Researcher: The target is a response regulator receiver domain-containing protein from Streptomyces sp. Ag82_O1-15. What is its binding site like?

Modeller: It is a largely hydrophobic surface of helices and strands, with charged residues around it. The structures and outcomes discussed here are all computed predictions, not experimental measurements.

Researcher: The target sequence is: MTATSPEGHTGLLRPEGSPVRVLIVEDEPAMAELLSTALGYEGWQTRSVGDAGTAIQAACEFGPDVVVLDMMLPHLDGPTVLRKLRTDLPGVPLLVLSATAKEDVEDRIAGLLRGEDD

The starting design, a 64-residue minibinder, is: MKFNKKELEEILREIVRLLAKSPSKENFDFFSFFLNGIKFIIENPEKQEEQIKLFKEYIKKRKQ

In silico complex, binder last:
Amino acid sequence: MTATSPEGHTGLLRPEGSPVRVLIVEDEPAMAELLSTALGYEGWQTRSVGDAGTAIQAACEFGPDVVVLDMMLPHLDGPTVLRKLRTDLPGVPLLVLSATAKEDVEDRIAGLLRGEDD
Amino acid sequence: MKFNKKELEEILREIVRLLAKSPSKENFDFFSFFLNGIKFIIENPEKQEEQIKLFKEYIKKRKQ
């Protein structure tokens, strides 16, 4: 482990001190690049695939600690890929991107900003 | 209109730092929903200021 400076990225989720590995399953280049760049700045390793057909193999080869899965990919049977990833990578967080999830974020942030339910 | 890549990168880095300090299910779930917000901005850049304001307010609250 490097010095405990405020960079914040090398003292993270992995017990052995190696970088967190994030598999990005996303065919939108702007999103994939943004994730790769930002996570890389924080010291995490990323690998991106734009095709659901390669996602399972990439997961096996890369050994991710976190998977970002875009359910809106073309040619994707998202539920099948999701189930396979849960089977092959038990306990690995799957961060799912779908059209309906963004409404929940706005509701959660609005609730936090109100603070009425303390 | 184009989305502000630098600003989204900075916000994403702040969220990742929050997750790194407290890797809870709640923070992973928020990270997932935040990523959906970024994708929404990429697809709808005219709405980016509204979404960015919400994310910045969340980050500010979490830093308290």
């Amino acid at each position: 482990m490097t010095a405990t400076s405020p960079e914040g990225h090398t003292g993270l989720l992995r017990p052995e001190g190696s970088p967190v590995r994030v598999l990005i399953v996303e065919d939108e280049p702007a999103m994939a690049e943004l994730l790769s760049t930002a996570l890389g700045y924080e010291g995490w390793q990323t690998r991106s695939v734009g095709d659901a057909g390669t996602a399972i193999q990439a997961a096996c080869e890369f050994g991710p600690d976190v998977v970002v899965l875009d359910m809106m990919l073309p040619h994707l049977d998202g539920p099948t890929v999701l189930r396979k990833l849960r089977t092959d990578l038990p306990g690995v967080p799957l961060l799912v991107l779908s059209a309906t999830a963004k409404e929940d974020v706005e509701d959660r942030i609005a609730g936090l900003l109100r603070g009425e339910d303390d | 209109m184009k989305f502000n890549k630098k600003e989204l990168e900075e916000i994403l880095r702040e969220i990742v730092r929050l997750l790194a300090k407290s890797p809870s299910k709640e923070n992973f779930d928020f990270f997932s929903f935040f990523l959906n917000g970024i994708k929404f901005i990429i697809e709808n850049p005219e709405k980016q200021e509204e979404q960015i304001k919400l994310f910045k307010e969340y980050i500010k609250k979490r830093k308290q």

How do they meet?

Modeller: The binder's first helix lies along the target from Glu33 to Trp44. Its second crosses the strands around target Leu95, and its third meets target Ile109 and Leu112.

Researcher: What does changing the binder's glutamate 9 to alanine do?

Modeller: It scores above the start and is kept. In the first helix, Glu9 rests against target Leu34 and Thr37, whereas alanine only grazes Leu34 and Ala38. Removing an unpaired charge beside a hydrophobic patch may be the benefit.

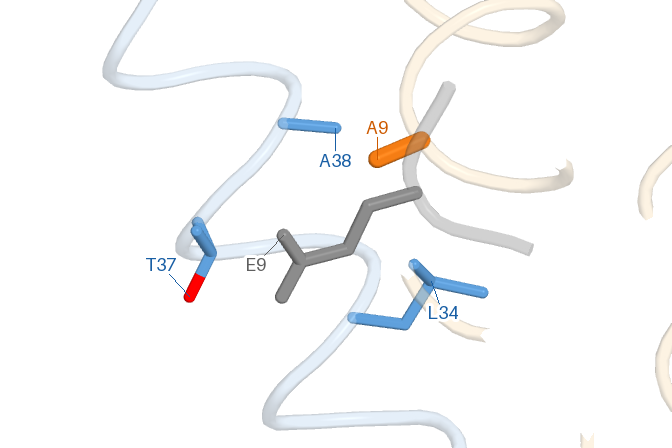
Glutamate 9 to alanine near target Leu34, Thr37 and Ala38, with the old side chain gray, the new one orange and target residues blue. Each close-up shows one of several predicted models, with close polar atoms joined by dashes; the text follows the consensus of the predictions, so the two can differ.

Researcher: What about phenylalanine 31 to asparagine, leucine 35 to phenylalanine and isoleucine 42 to phenylalanine together?

Modeller: The variant scores far below the best design so far and is dropped. These second-helix residues normally cover target Met31, Leu35, Val68 and Leu95, among others, but now no reliable binding arrangement emerges. Lost hydrophobic contact or crowding could be responsible, and no single change can be blamed.

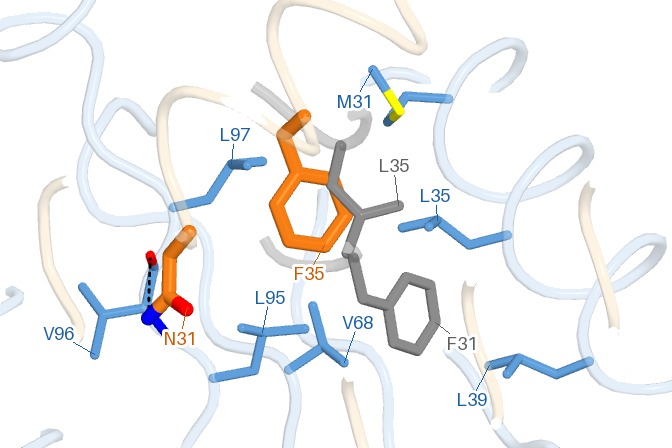
Leucine 35 to phenylalanine and phenylalanine 31 to asparagine, with target Met31, Leu35, Val68 and Leu95.

Researcher: And serine 32 to glutamate, in the same helix?

Modeller: That is expected to enhance affinity, so it carries forward. Glutamate retains serine's contact with target Leu95 and adds a hydrogen bond to the backbone of Val96. Its greater length probably brings that strand within reach.

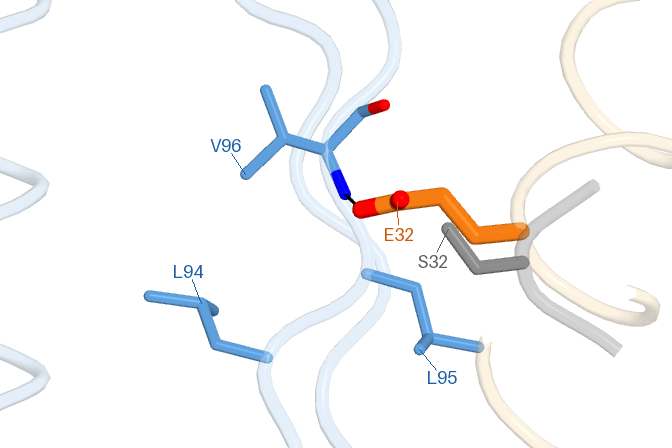
Serine 32 to glutamate beside target Leu94, Leu95 and Val96.

Researcher: How does isoleucine 42 to leucine fare?

Modeller: The predicted effect is neutral, and isoleucine stays. It sits against target Glu28 and Met31, while leucine only brushes those and Ala30. Binder Glu43 also loses a salt bridge to target Lys102. The contacts don't explain why these losses are tolerated.

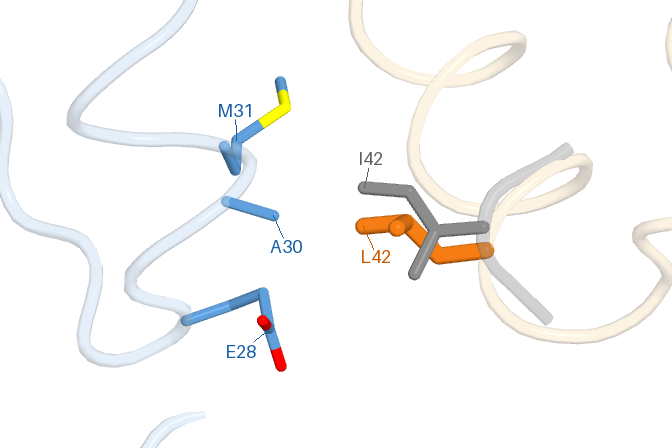
Isoleucine 42 to leucine near target Glu28, Ala30 and Met31.

Researcher: What happens with tyrosine 58 to leucine, in the third helix?

Modeller: The calculation favors it, and it joins the best design so far. Both side chains touch target Leu112. A compact, nonpolar residue may suit that neighbor better, though the contacts alone show no difference.

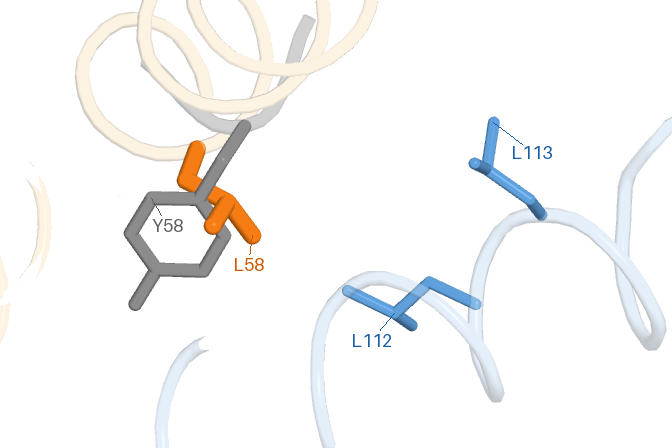
Tyrosine 58 to leucine beside target Leu112 and Leu113.

Researcher: And asparagine 36 to tyrosine?

Modeller: It is predicted to destabilize the complex greatly and is discarded. From the second helix, Asn36 hydrogen-bonds to the target backbone at Val96 and Ser98. Tyrosine trades the Val96 bond for one to Lys102 and reaches Met72, but the binder shifts, losing first-helix contacts with target Leu34 and Trp44. The ring seems too bulky for the original fit.

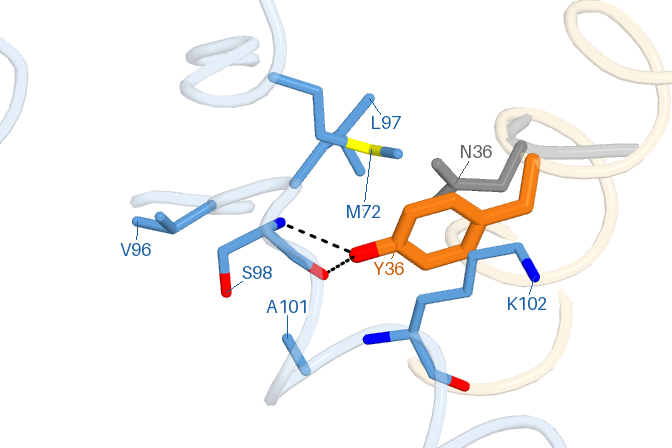
Asparagine 36 to tyrosine near target Met72, Val96, Ser98 and Lys102, with the old binder overlaid on the new pose.

Researcher: What about phenylalanine 3 to asparagine, in the opening loop?

Modeller: The predicted effect is strongly negative, so phenylalanine remains. Its ring leans on target Ala30, while asparagine finds no lasting partner. Binder Leu35 and Lys39 also lose touch with target Leu97, suggesting that the ring helps seat the wider interface.

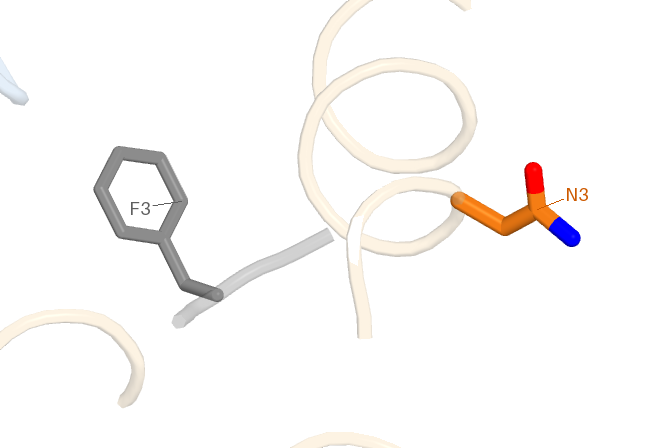
Phenylalanine 3 to asparagine, with the old binder overlaid on the new pose and no target residue near enough to draw.

Researcher: How does phenylalanine 33 to tryptophan compare?

Modeller: It scores below the best design so far and is set aside. Either ring extends from the second helix to target Val105 and Arg108. Tryptophan may fit less comfortably, but the contacts give no clear reason.

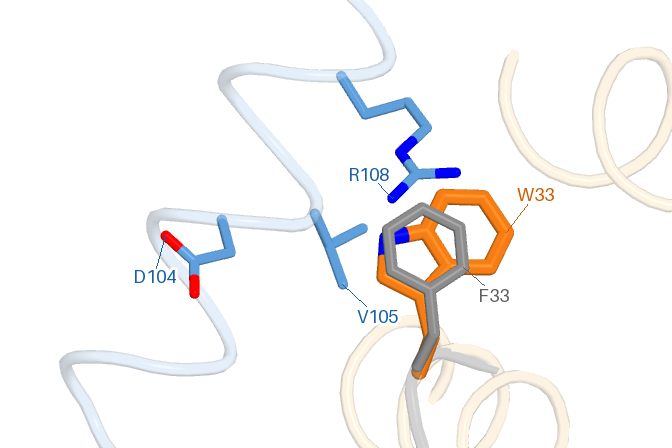
Phenylalanine 33 to tryptophan beside target Asp104, Val105 and Arg108.

Researcher: And glutamate 32 to aspartate?

Modeller: This is expected to reduce affinity sharply, and glutamate stays. Aspartate still touches target Leu95 but loses the Val96 backbone bond, and binder Lys39 loses contact with target Met31 and Leu97. The charge is unchanged, so reach appears to matter, as it does with serine.

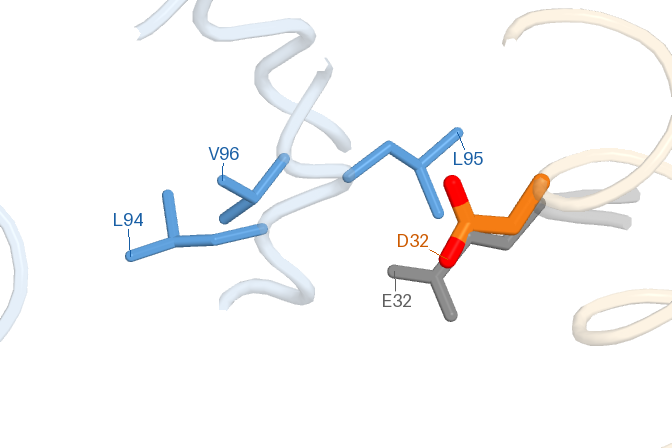
Glutamate 32 to aspartate beside target Leu94, Leu95 and Val96.

Researcher: What if phenylalanine 31 goes to methionine, phenylalanine 40 to isoleucine and lysine 47 to glutamate?

Modeller: The combination is predicted to stabilize the complex, and all three are kept. Binder Met31 preserves the contact with target Leu95. Ile40 adds target Val105 to phenylalanine's contacts with Lys102 and Glu106. Binder position 47, in a loop, gives up its salt bridge to target Glu106 and has no steady partner. Better hydrophobic fit may outweigh that loss, but the contributions cannot be separated.

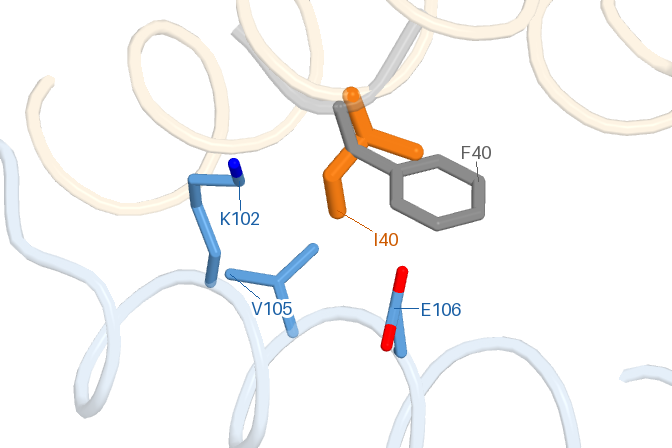
Phenylalanine 40 to isoleucine with target Lys102, Val105 and Glu106.

Researcher: What about valine 16 to proline, glutamate 32 to histidine and phenylalanine 33 to aspartate?

Modeller: The calculation heavily disfavors them, and none is adopted. The original residues touch target Glu42 and Trp44, the Val96 backbone, and Val105 and Arg108, respectively. The variant has no dependable placement. Proline could disrupt the first helix, while the others remove a hydrogen-bonding glutamate and a hydrophobic ring, so any might contribute.

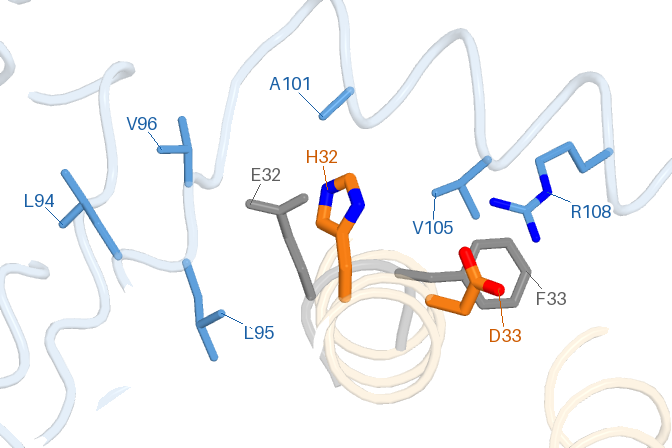
Glutamate 32 to histidine and phenylalanine 33 to aspartate near target Val96, Val105 and Arg108, with the variant overlaid on the earlier pose.

Researcher: And phenylalanine 28 to isoleucine, early in the second helix?

Modeller: The predicted effect is negative, so it is not kept. Phenylalanine spans target Val66, Pro93 and Leu95, whereas isoleucine reaches only Pro93. Its shorter, branched shape may cover this patch poorly.

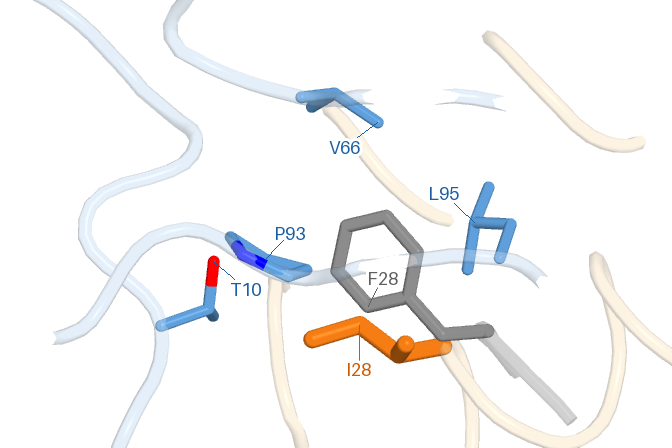
Phenylalanine 28 to isoleucine near target Val66, Pro93 and Leu95.

Researcher: What does glutamate 50 to aspartate do in the third helix?

Modeller: It scores about level with the best design so far, which stands. Both residues touch target Leu113, although binder Leu58 loses its contact with target Leu112. Length seems unimportant here.

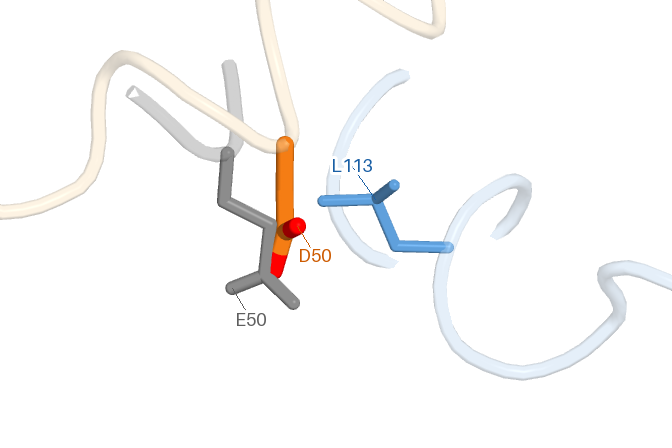
Glutamate 50 to aspartate beside target Leu113.

Researcher: How about arginine 17 to histidine, glutamate 32 to isoleucine and leucine 35 to tryptophan?

Modeller: Together they are expected to reduce affinity greatly and are dropped. Originally, binder Arg17 forms a salt bridge with target Glu42, Glu32 bonds to the target backbone, and Leu35 nestles against target Met31 and Val68. The variant yields no trustworthy complex. Lost polar interactions and added bulk are both plausible causes.

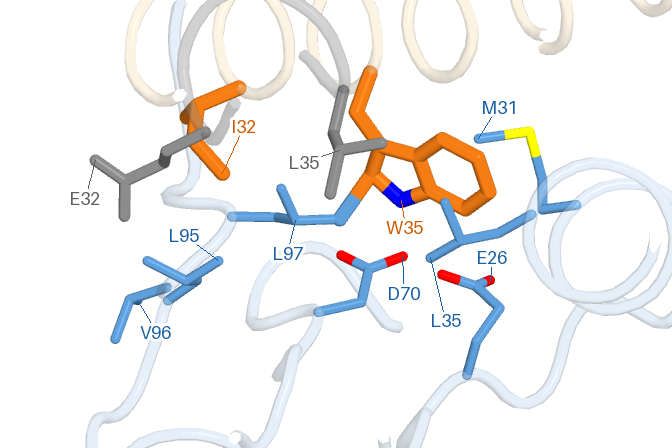
Leucine 35 to tryptophan and glutamate 32 to isoleucine near target Met31, Leu35, Leu95 and Val96.

Researcher: And glutamate 50 to valine?

Modeller: Predicted affinity is essentially unchanged, so glutamate remains. Valine touches target Leu113 just as both acids do, suggesting that this position needs no particular charge.

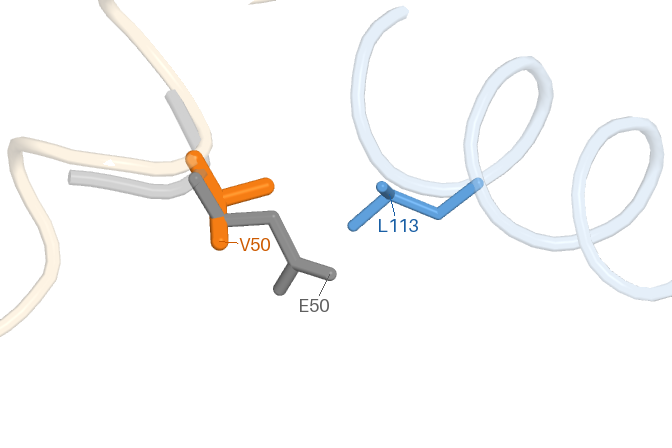
Glutamate 50 to valine beside target Leu113.

Researcher: What about phenylalanine 28 to leucine?

Modeller: The calculation has no real preference, and phenylalanine stays. Like isoleucine, leucine keeps target Pro93 and loses Val66 and Leu95, but it also reaches target Leu12. That may compensate, so an aromatic ring does not seem essential.

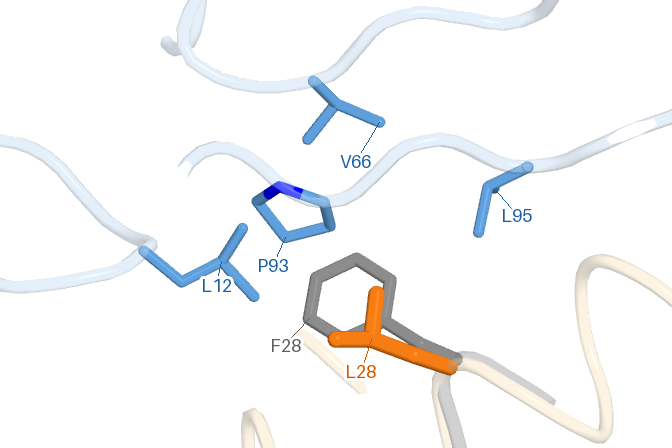
Phenylalanine 28 to leucine near target Leu12, Val66, Pro93 and Leu95.

Researcher: Which design comes out best overall?

Modeller: The one carrying Ala9, Met31, Glu32, Ile40, Glu47 and Leu58. It scores far above the start, with a confidently predicted interface. Its sequence is: MKFNKKELAEILREIVRLLAKSPSKENFDFMEFFLNGIKIIIENPEEQEEQIKLFKELIKKRKQ

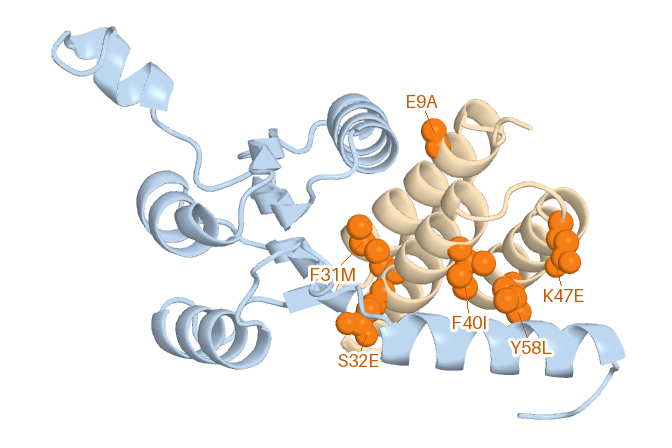
The final complex, with the target pale blue, the binder pale orange and side chains that differ from the start as orange spheres.

Researcher: So what does this target want from a binder?

Modeller: The predictions favor a hydrophobic interface with well-placed backbone hydrogen bonds. On the binder, Glu32 reaches target Val96, and compact Asn36 bonds to Val96 and Ser98. Binder Phe3 suits target Ala30, Phe33 suits Val105 and Arg108, and phenylalanine or leucine at 28 covers Pro93. Alanine is preferred at binder position 9 and leucine at 58, while 50 is tolerant. Methionine at 31 and isoleucine at 40 are supported only as a group with Glu47.

Salt bridges from binder Arg13 and Arg17 to target Glu42, and from binder Lys39 to target Glu26 and Asp70, persist, though none is tested alone. The predictions argue against a shorter side chain at binder position 32, tyrosine at 36, asparagine at 3, tryptophan at 33 and isoleucine at 28. Large rings at 35 and proline at 16 are also suspect, but only from combined changes.